The target was a mycobacterial protein containing a 4Fe-4S Wbl-type (WhiB-like) domain. Its binding site spanned a helix near the N-terminus, the loop that follows, and a later helix where hydrophobic and charged side chains sit close together.

Target sequence: MSNNVATKDQPARRSVVDRIESNYTRFKLTATRPEGTDYPQCQKNPGIFETVETAVGKHIDRKRDLWSPDIEAAAEIRVFLGWCANCFMKTECLDDMIRADYTGIAGGEFLHKGVIQEPKDKK

The starting design, a 67-residue helical minibinder: SNLAELANYVSLEDMRKAFKIIRLYEKGMSYKDVIKKGRKEFRGKPGALMFFVRAFDLAVEEIKRNQ

The two are predicted to dock like this:
Amino acid sequence: MSNNVATKDQPARRSVVDRIESNYTRFKLTATRPEGTDYPQCQKNPGIFETVETAVGKHIDRKRDLWSPDIEAAAEIRVFLGWCANCFMKTECLDDMIRADYTGIAGGEFLHKGVIQEPKDKK
Amino acid sequence: SNLAELANYVSLEDMRKAFKIIRLYEKGMSYKDVIKKGRKEFRGKPGALMFFVRAFDLAVEEIKRNQ
Repeated sequence: MSNNVATKDQPARRSVVDRIESNYTRFKLTATRPEGTDYPQCQKNPGIFETVETAVGKHIDRKRDLWSPDIEAAAEIRVFLGWCANCFMKTECLDDMIRADYTGIAGGEFLHKGVIQEPKDKK
Repeated sequence: SNLAELANYVSLEDMRKAFKIIRLYEKGMSYKDVIKKGRKEFRGKPGALMFFVRAFDLAVEEIKRNQ
């Protein structure tokens, strides 16, 4: 027996979230994606993204120097920072991830719960 | 630069997941808890996470505007 799906769907279709989803779903289904659209390198490398995300979180919790070449995943972190330096979404990424209280690398910055981490007094 | 452009980097499936999570806000979940769920869902998928955050902020802003 079908429960009240149709009735509940009608009230939900009037919500703000339903209108936003409908608009952007329609946009995506009808828009022609430009050929050769560039993707951020971190999207092309989800394994490295997750490795860096996890490592940065661990280093922050352990109060390690994020800029040190001696920390776990330092090579991956350096590669990731280079990707951010050339990313066409750099500024938007940082802003969005600050709003998300993100911990990791975004827009070329280290974030801890949305707060940009600054190098310690190293001169 | 806008949400429509971000949709180019997100699968339709991940868009649906994003809005499913965003609806938890309408059901009473706090902003912070919705953000936490989205971060967990889109681990390893920075494009989807960016889309989720931007779409969620838009939804919250519009909900407040309609009160």

All structures and binding effects described here were computed, not observed in experiments. Each step mutated the parent, meaning the best design up to that point.

Step 1 put tyrosine in place of Pro46 in the binder's helix 4, where the proline touched the target's Cys42, Gln43 and Phe49. With this mutation, the binder was predicted to bind far worse than the parent. Tyrosine also reached the target's Cys93 and Tyr102, but hydrogen bonds from binder Ser1 and Asn8 were lost. The bulky, rigid ring may have shifted the binder in the site.

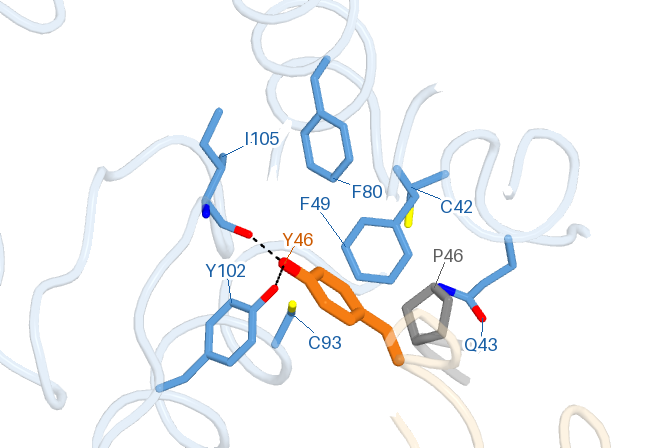
Tyrosine (orange) in place of Pro46 (gray), with target residues including Cys42, Gln43, Phe49, Cys93 and Tyr102 in blue. Here and below, any dashes link polar atoms that lie close in one sampled model; the discussion ignores those that don't recur across predictions.

Step 2 put glycine in place of Val10, a loop residue whose backbone hydrogen-bonded to the target's Lys28. Predicted binding deteriorated relative to the parent. That bond survived, but binder Ser1, Ala4 and Asn8 lost contacts, perhaps because glycine loosened the loop that positions helix 1.

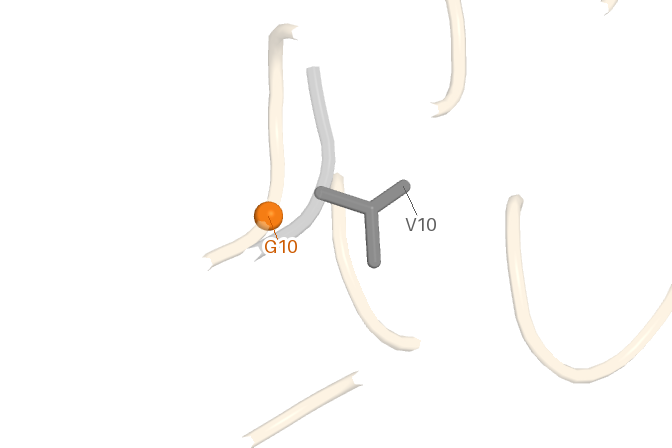
Glycine in place of Val10, with no target residue near enough to draw.

Step 3 combined asparagine in place of Tyr9 (helix 1), phenylalanine in place of Ile35 (helix 3) and serine in place of Pro46. On the target, the tyrosine had touched Tyr39, Pro40, Phe88 and Met89, the isoleucine Ala100, and the proline the Phe49 patch. Against the parent, the computed result was far worse. No reliable bound arrangement emerged, so contacts could not explain the result, and no single mutation could be blamed.

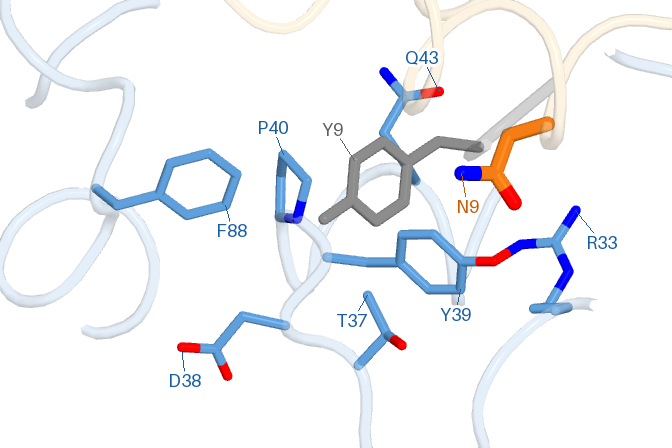
Asparagine in place of Tyr9, with target residues including Tyr39, Pro40 and Phe88.

Step 4 put isoleucine in place of Pro46, still beside the target's Cys42, Gln43 and Phe49. Introducing it increased the predicted affinity, and this design became the parent. Isoleucine gave up the target's Gln43 but reached Cys93 and Met97, while the backbone of binder Gly47 bonded to that glutamine. An aliphatic side chain probably suited this largely nonpolar patch.

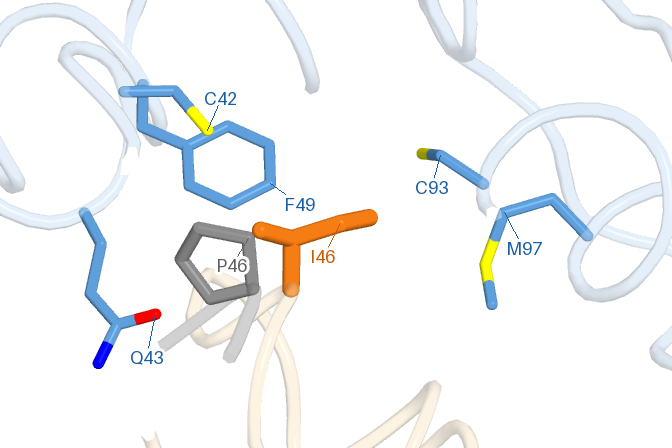
Isoleucine in place of Pro46, among the target's Cys42, Gln43, Phe49, Cys93 and Met97.

Step 5 put arginine in place of Tyr31, a helix 3 residue with no lasting target contact. The mutant showed enhanced binding in the prediction and became the parent. The contacts did not explain the gain: the arginine sat near the target's likewise positive Arg99, and binder Lys32 lost its salt bridge to target Asp101, although binder Ala7 now met target Phe27.

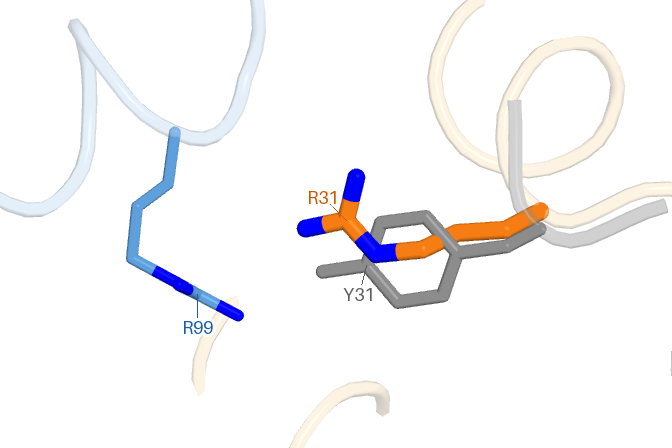
Arginine in place of Tyr31, near the target's Arg99.

Step 6 put lysine in place of Arg16, which only grazed the target's Glu21 from helix 2. With lysine there, the binder was expected to match the parent, which was retained. The contact stayed marginal, as seemed natural for a swap that kept the charge.

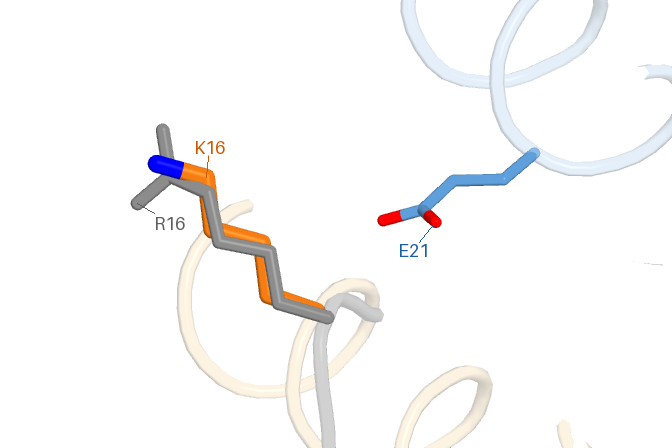
Lysine in place of Arg16, near the target's Glu21.

Step 7 combined leucine in place of Asn8 (helix 1), lysine in place of Arg16 and leucine in place of Gly47 (helix 4). On the target, the asparagine had brushed Phe27, Lys28 and Tyr39, the arginine had grazed Glu21, and the glycine backbone had bonded to Gln43. Modelled binding improved over the parent, and all three mutations were carried forward. Leu8 lay against the target's Phe27 and Arg33, while Leu47 covered the target's Tyr39, Pro40, Gln43 and Met89. Since the lysine was neutral alone and remained peripheral, added nonpolar contact from one or both leucines was the likely cause.

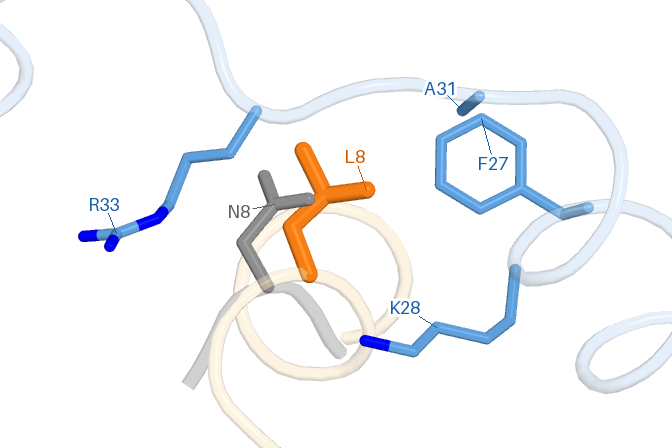
Leucine in place of Asn8, beside the target's Phe27, Lys28, Ala31 and Arg33.

Step 8 put glycine in place of Arg43, a loop residue in slight contact with the target's Glu53. Compared with the parent, predicted binding was equivalent, and the mutation was not kept. Glycine made no stable contact, suggesting that the arginine had contributed little.

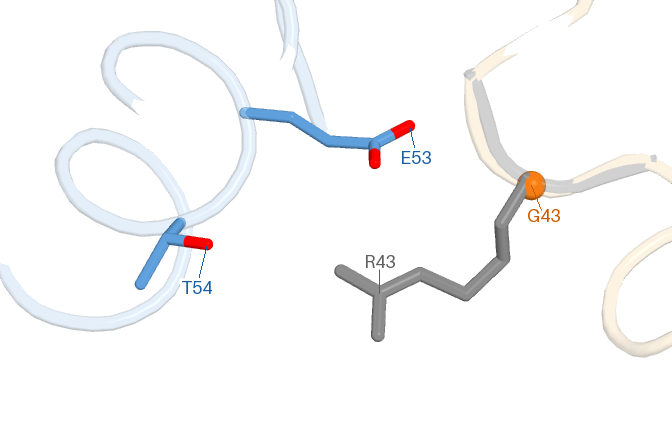
Glycine in place of Arg43, near the target's Glu53 and Thr54.

Step 9 put valine in place of Ile46, which touched the target's Gln43, Phe49, Cys93 and Met97. Introducing it left the computed affinity about the same, so the parent stayed. Valine no longer reached the target's Cys93 or Met97, but its remaining contacts, including a backbone bond to Gln43, apparently sufficed.

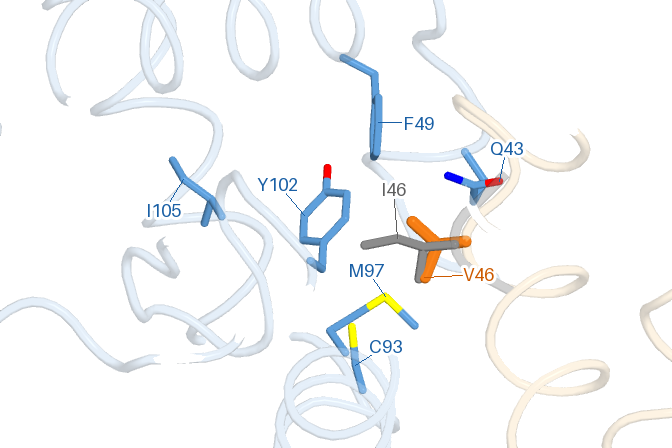
Valine in place of Ile46, with target residues including Gln43, Phe49, Cys93 and Met97.

Step 10 put aspartate in place of Glu62, which rested on the target's Val16 from helix 4. The mutant's predicted binding was preserved, and the parent stood. The shorter acid still met that valine, so the extra length seemed unnecessary.

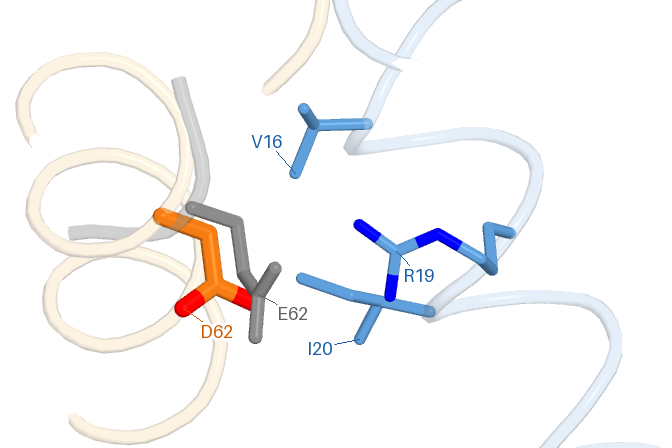
Aspartate in place of Glu62, near the target's Val16, Arg19 and Ile20.

Step 11 put tryptophan in place of Glu62, the same neighbour of the target's Val16. With this mutation, the binder was predicted to equal the parent and did not replace it. The large ring found no further partner, suggesting a tolerant position at the rim of the interface.

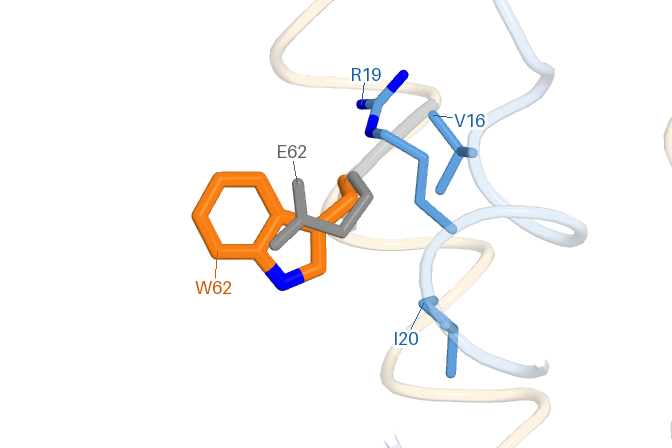
Tryptophan in place of Glu62, near the target's Val16, Arg19 and Ile20.

Step 12 put methionine in place of Leu47, which covered the target's Tyr39, Pro40, Gln43 and Met89. Modelled binding held steady, and the parent was kept. Although binder Ile46 and Leu58 lost some contact, methionine covered the same surface, which apparently accepted either hydrophobic chain.

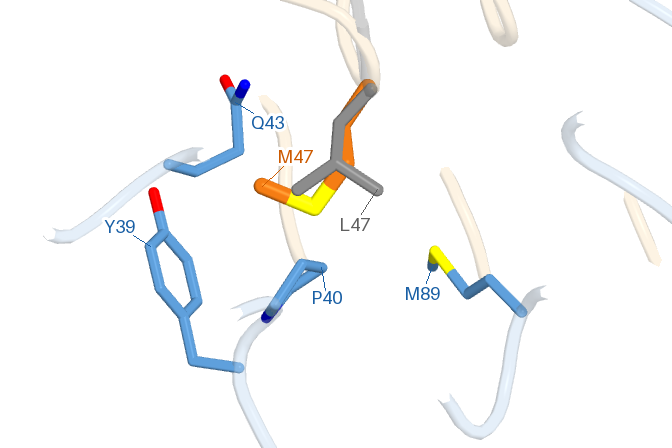
Methionine in place of Leu47, against the target's Tyr39, Pro40, Gln43 and Met89.

Step 13 put tyrosine in place of Leu8, which lay against the target's Phe27 and Arg33. Set beside the parent, the design was equivalent in computed binding and was not adopted. Tyrosine kept only the target's Arg33, where contact between ring and arginine may have offset the loss of Phe27.

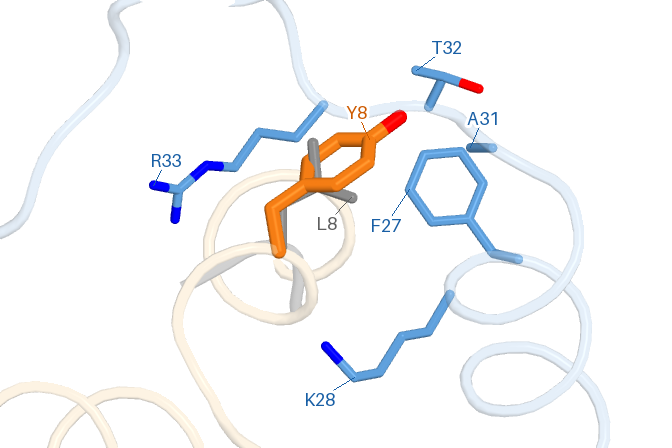
Tyrosine in place of Leu8, with target residues including Phe27 and Arg33.

Step 14 combined asparagine in place of Arg31 with, in helix 4, tyrosine in place of Leu49 and leucine in place of Ile63. On the target, the old residues had respectively neighboured Arg99, touched Met97 and Ala100, and touched Val16. Introducing the three greatly decreased the predicted affinity relative to the parent. Tyr49 added the target's Tyr102, Leu63 kept its contact and Asn31 made no lasting one, while binder Leu8, Tyr9 and Ile35 lost contacts. Crowding by the new ring or loss of the arginine could have been responsible, but neither was isolated.

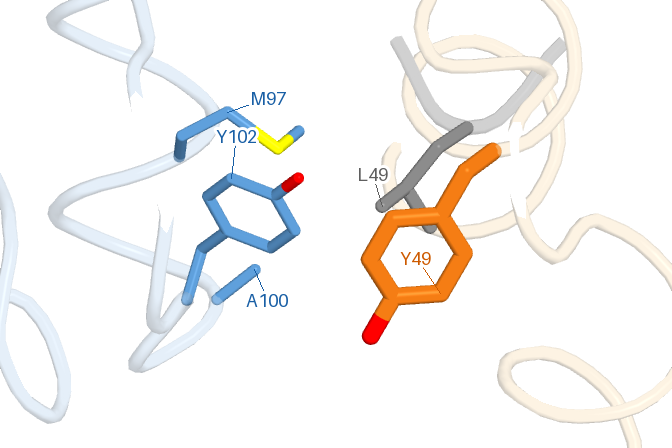
Tyrosine in place of Leu49, beside the target's Met97, Ala100 and Tyr102.

Step 15 changed helix 4 with lysine in place of Ile46, arginine in place of Met50 and lysine in place of Arg54. On the target, the isoleucine had occupied the Phe49 patch, the methionine had touched Glu92, Cys93, Asp96 and Met97, and the arginine had paired with Asp96. The mutant's expected binding was preserved, and the parent stayed. Lys46 lay along the patch and hydrogen-bonded to the backbone of target Ile105, while Arg50 and Lys54 both formed salt bridges with target Asp96. The new polar bonds may only have repaid the cost of partly burying charges.

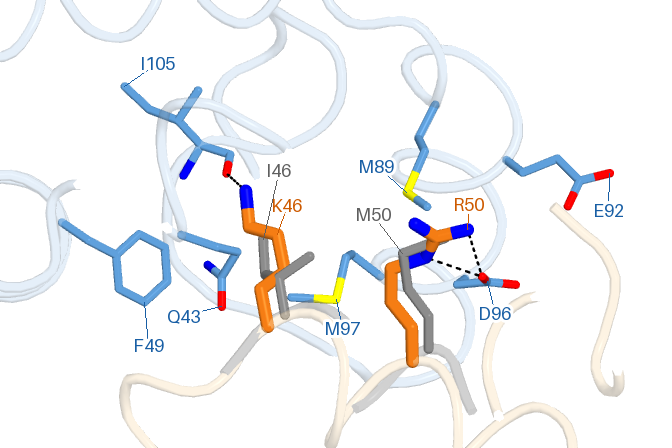
Lysine in place of Ile46 and arginine in place of Met50, with target residues including Phe49, Asp96 and Ile105.

Step 16 put lysine in place of Arg39 in helix 3, which hydrogen-bonded to the target's backbone at Ala100 and leaned on Asp101. With lysine there, the binder was modelled as matching the parent, which was retained. Lysine bonded to the backbone of both target residues, so either positive hydrogen-bond donor seemed adequate.

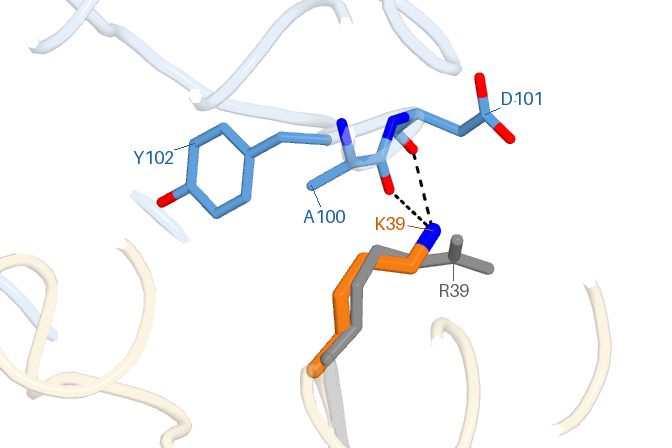
Lysine in place of Arg39, near the target's Ala100, Asp101 and Tyr102.

Step 17 combined methionine in place of Leu6 (helix 1), glutamine in place of Lys45 (a loop) and methionine in place of Leu49. On the target, the first two had skimmed Met89 and Gln43 respectively, and the third had touched Met97 and Ala100. Predicted binding held level with the parent, and none was kept. Met6 settled on target Met89, Gln45 stayed marginal, and Met49 traded target Ala100 for Tyr102. Contacts lost by binder Ile46 and Met50 may have balanced any gain.

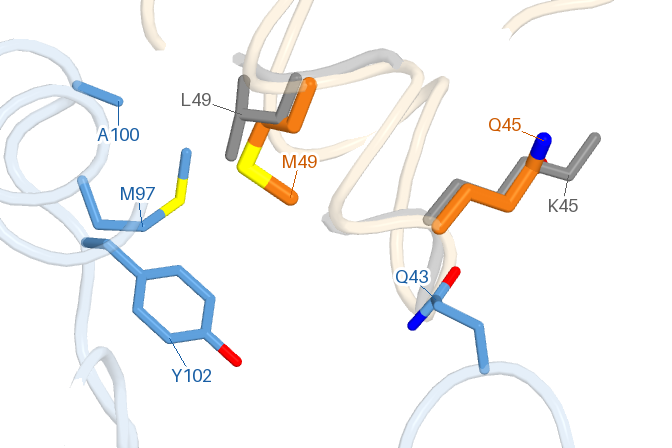
Methionine in place of Leu49 and glutamine in place of Lys45, with the target's Gln43, Met97, Ala100 and Tyr102.

The best design overall came from step 7 and carried Leu8, Lys16, Arg31, Ile46 and Leu47. It was predicted to bind far better than the starting design, with a confidently modelled interface.

Its sequence: SNLAELALYVSLEDMKKAFKIIRLYEKGMSRKDVIKKGRKEFRGKILALMFFVRAFDLAVEEIKRNQ

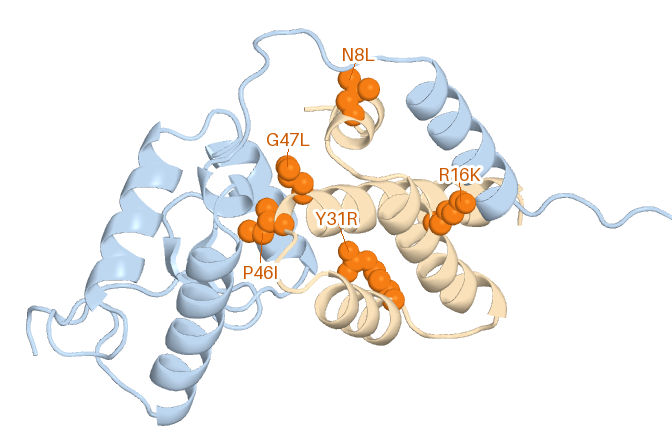
The final complex, with the target in pale blue, the binder in pale orange and side chains that differ from the start as orange spheres.

The predictions favored a binder whose helix 4 laid aliphatic side chains on the target. Position 46 suited isoleucine, or valine, against target Phe49, and tolerated lysine alongside other mutations. Position 47 suited leucine or methionine over the target's Tyr39, Pro40 and Met89. Binder Leu49, Met50 and Val53 extended this face, flanked by a positive residue at 54 for target Asp96 and aspartate at 57 for target Arg99. Elsewhere in the binder, leucine or tyrosine served at position 8, and arginine was favored over tyrosine at 31 for reasons the contacts left unclear.

The rest of the modelled interface relied on residues never varied alone. Binder Tyr9 sat among the target's Tyr39, Phe88 and Met89. Binder Met15, Phe19 and Ile22 gave nonpolar cover to the target's N-terminal helix, where binder Arg23 paired with target Asp18 and Glu21.

The predictions argued against tyrosine at binder position 46 and glycine at 10. They also disfavored the combinations that removed Tyr9 or placed tyrosine at 49, though the individual causes remained uncertain. The single swaps at binder positions 16, 39, 43 and 62 offered no predicted gain.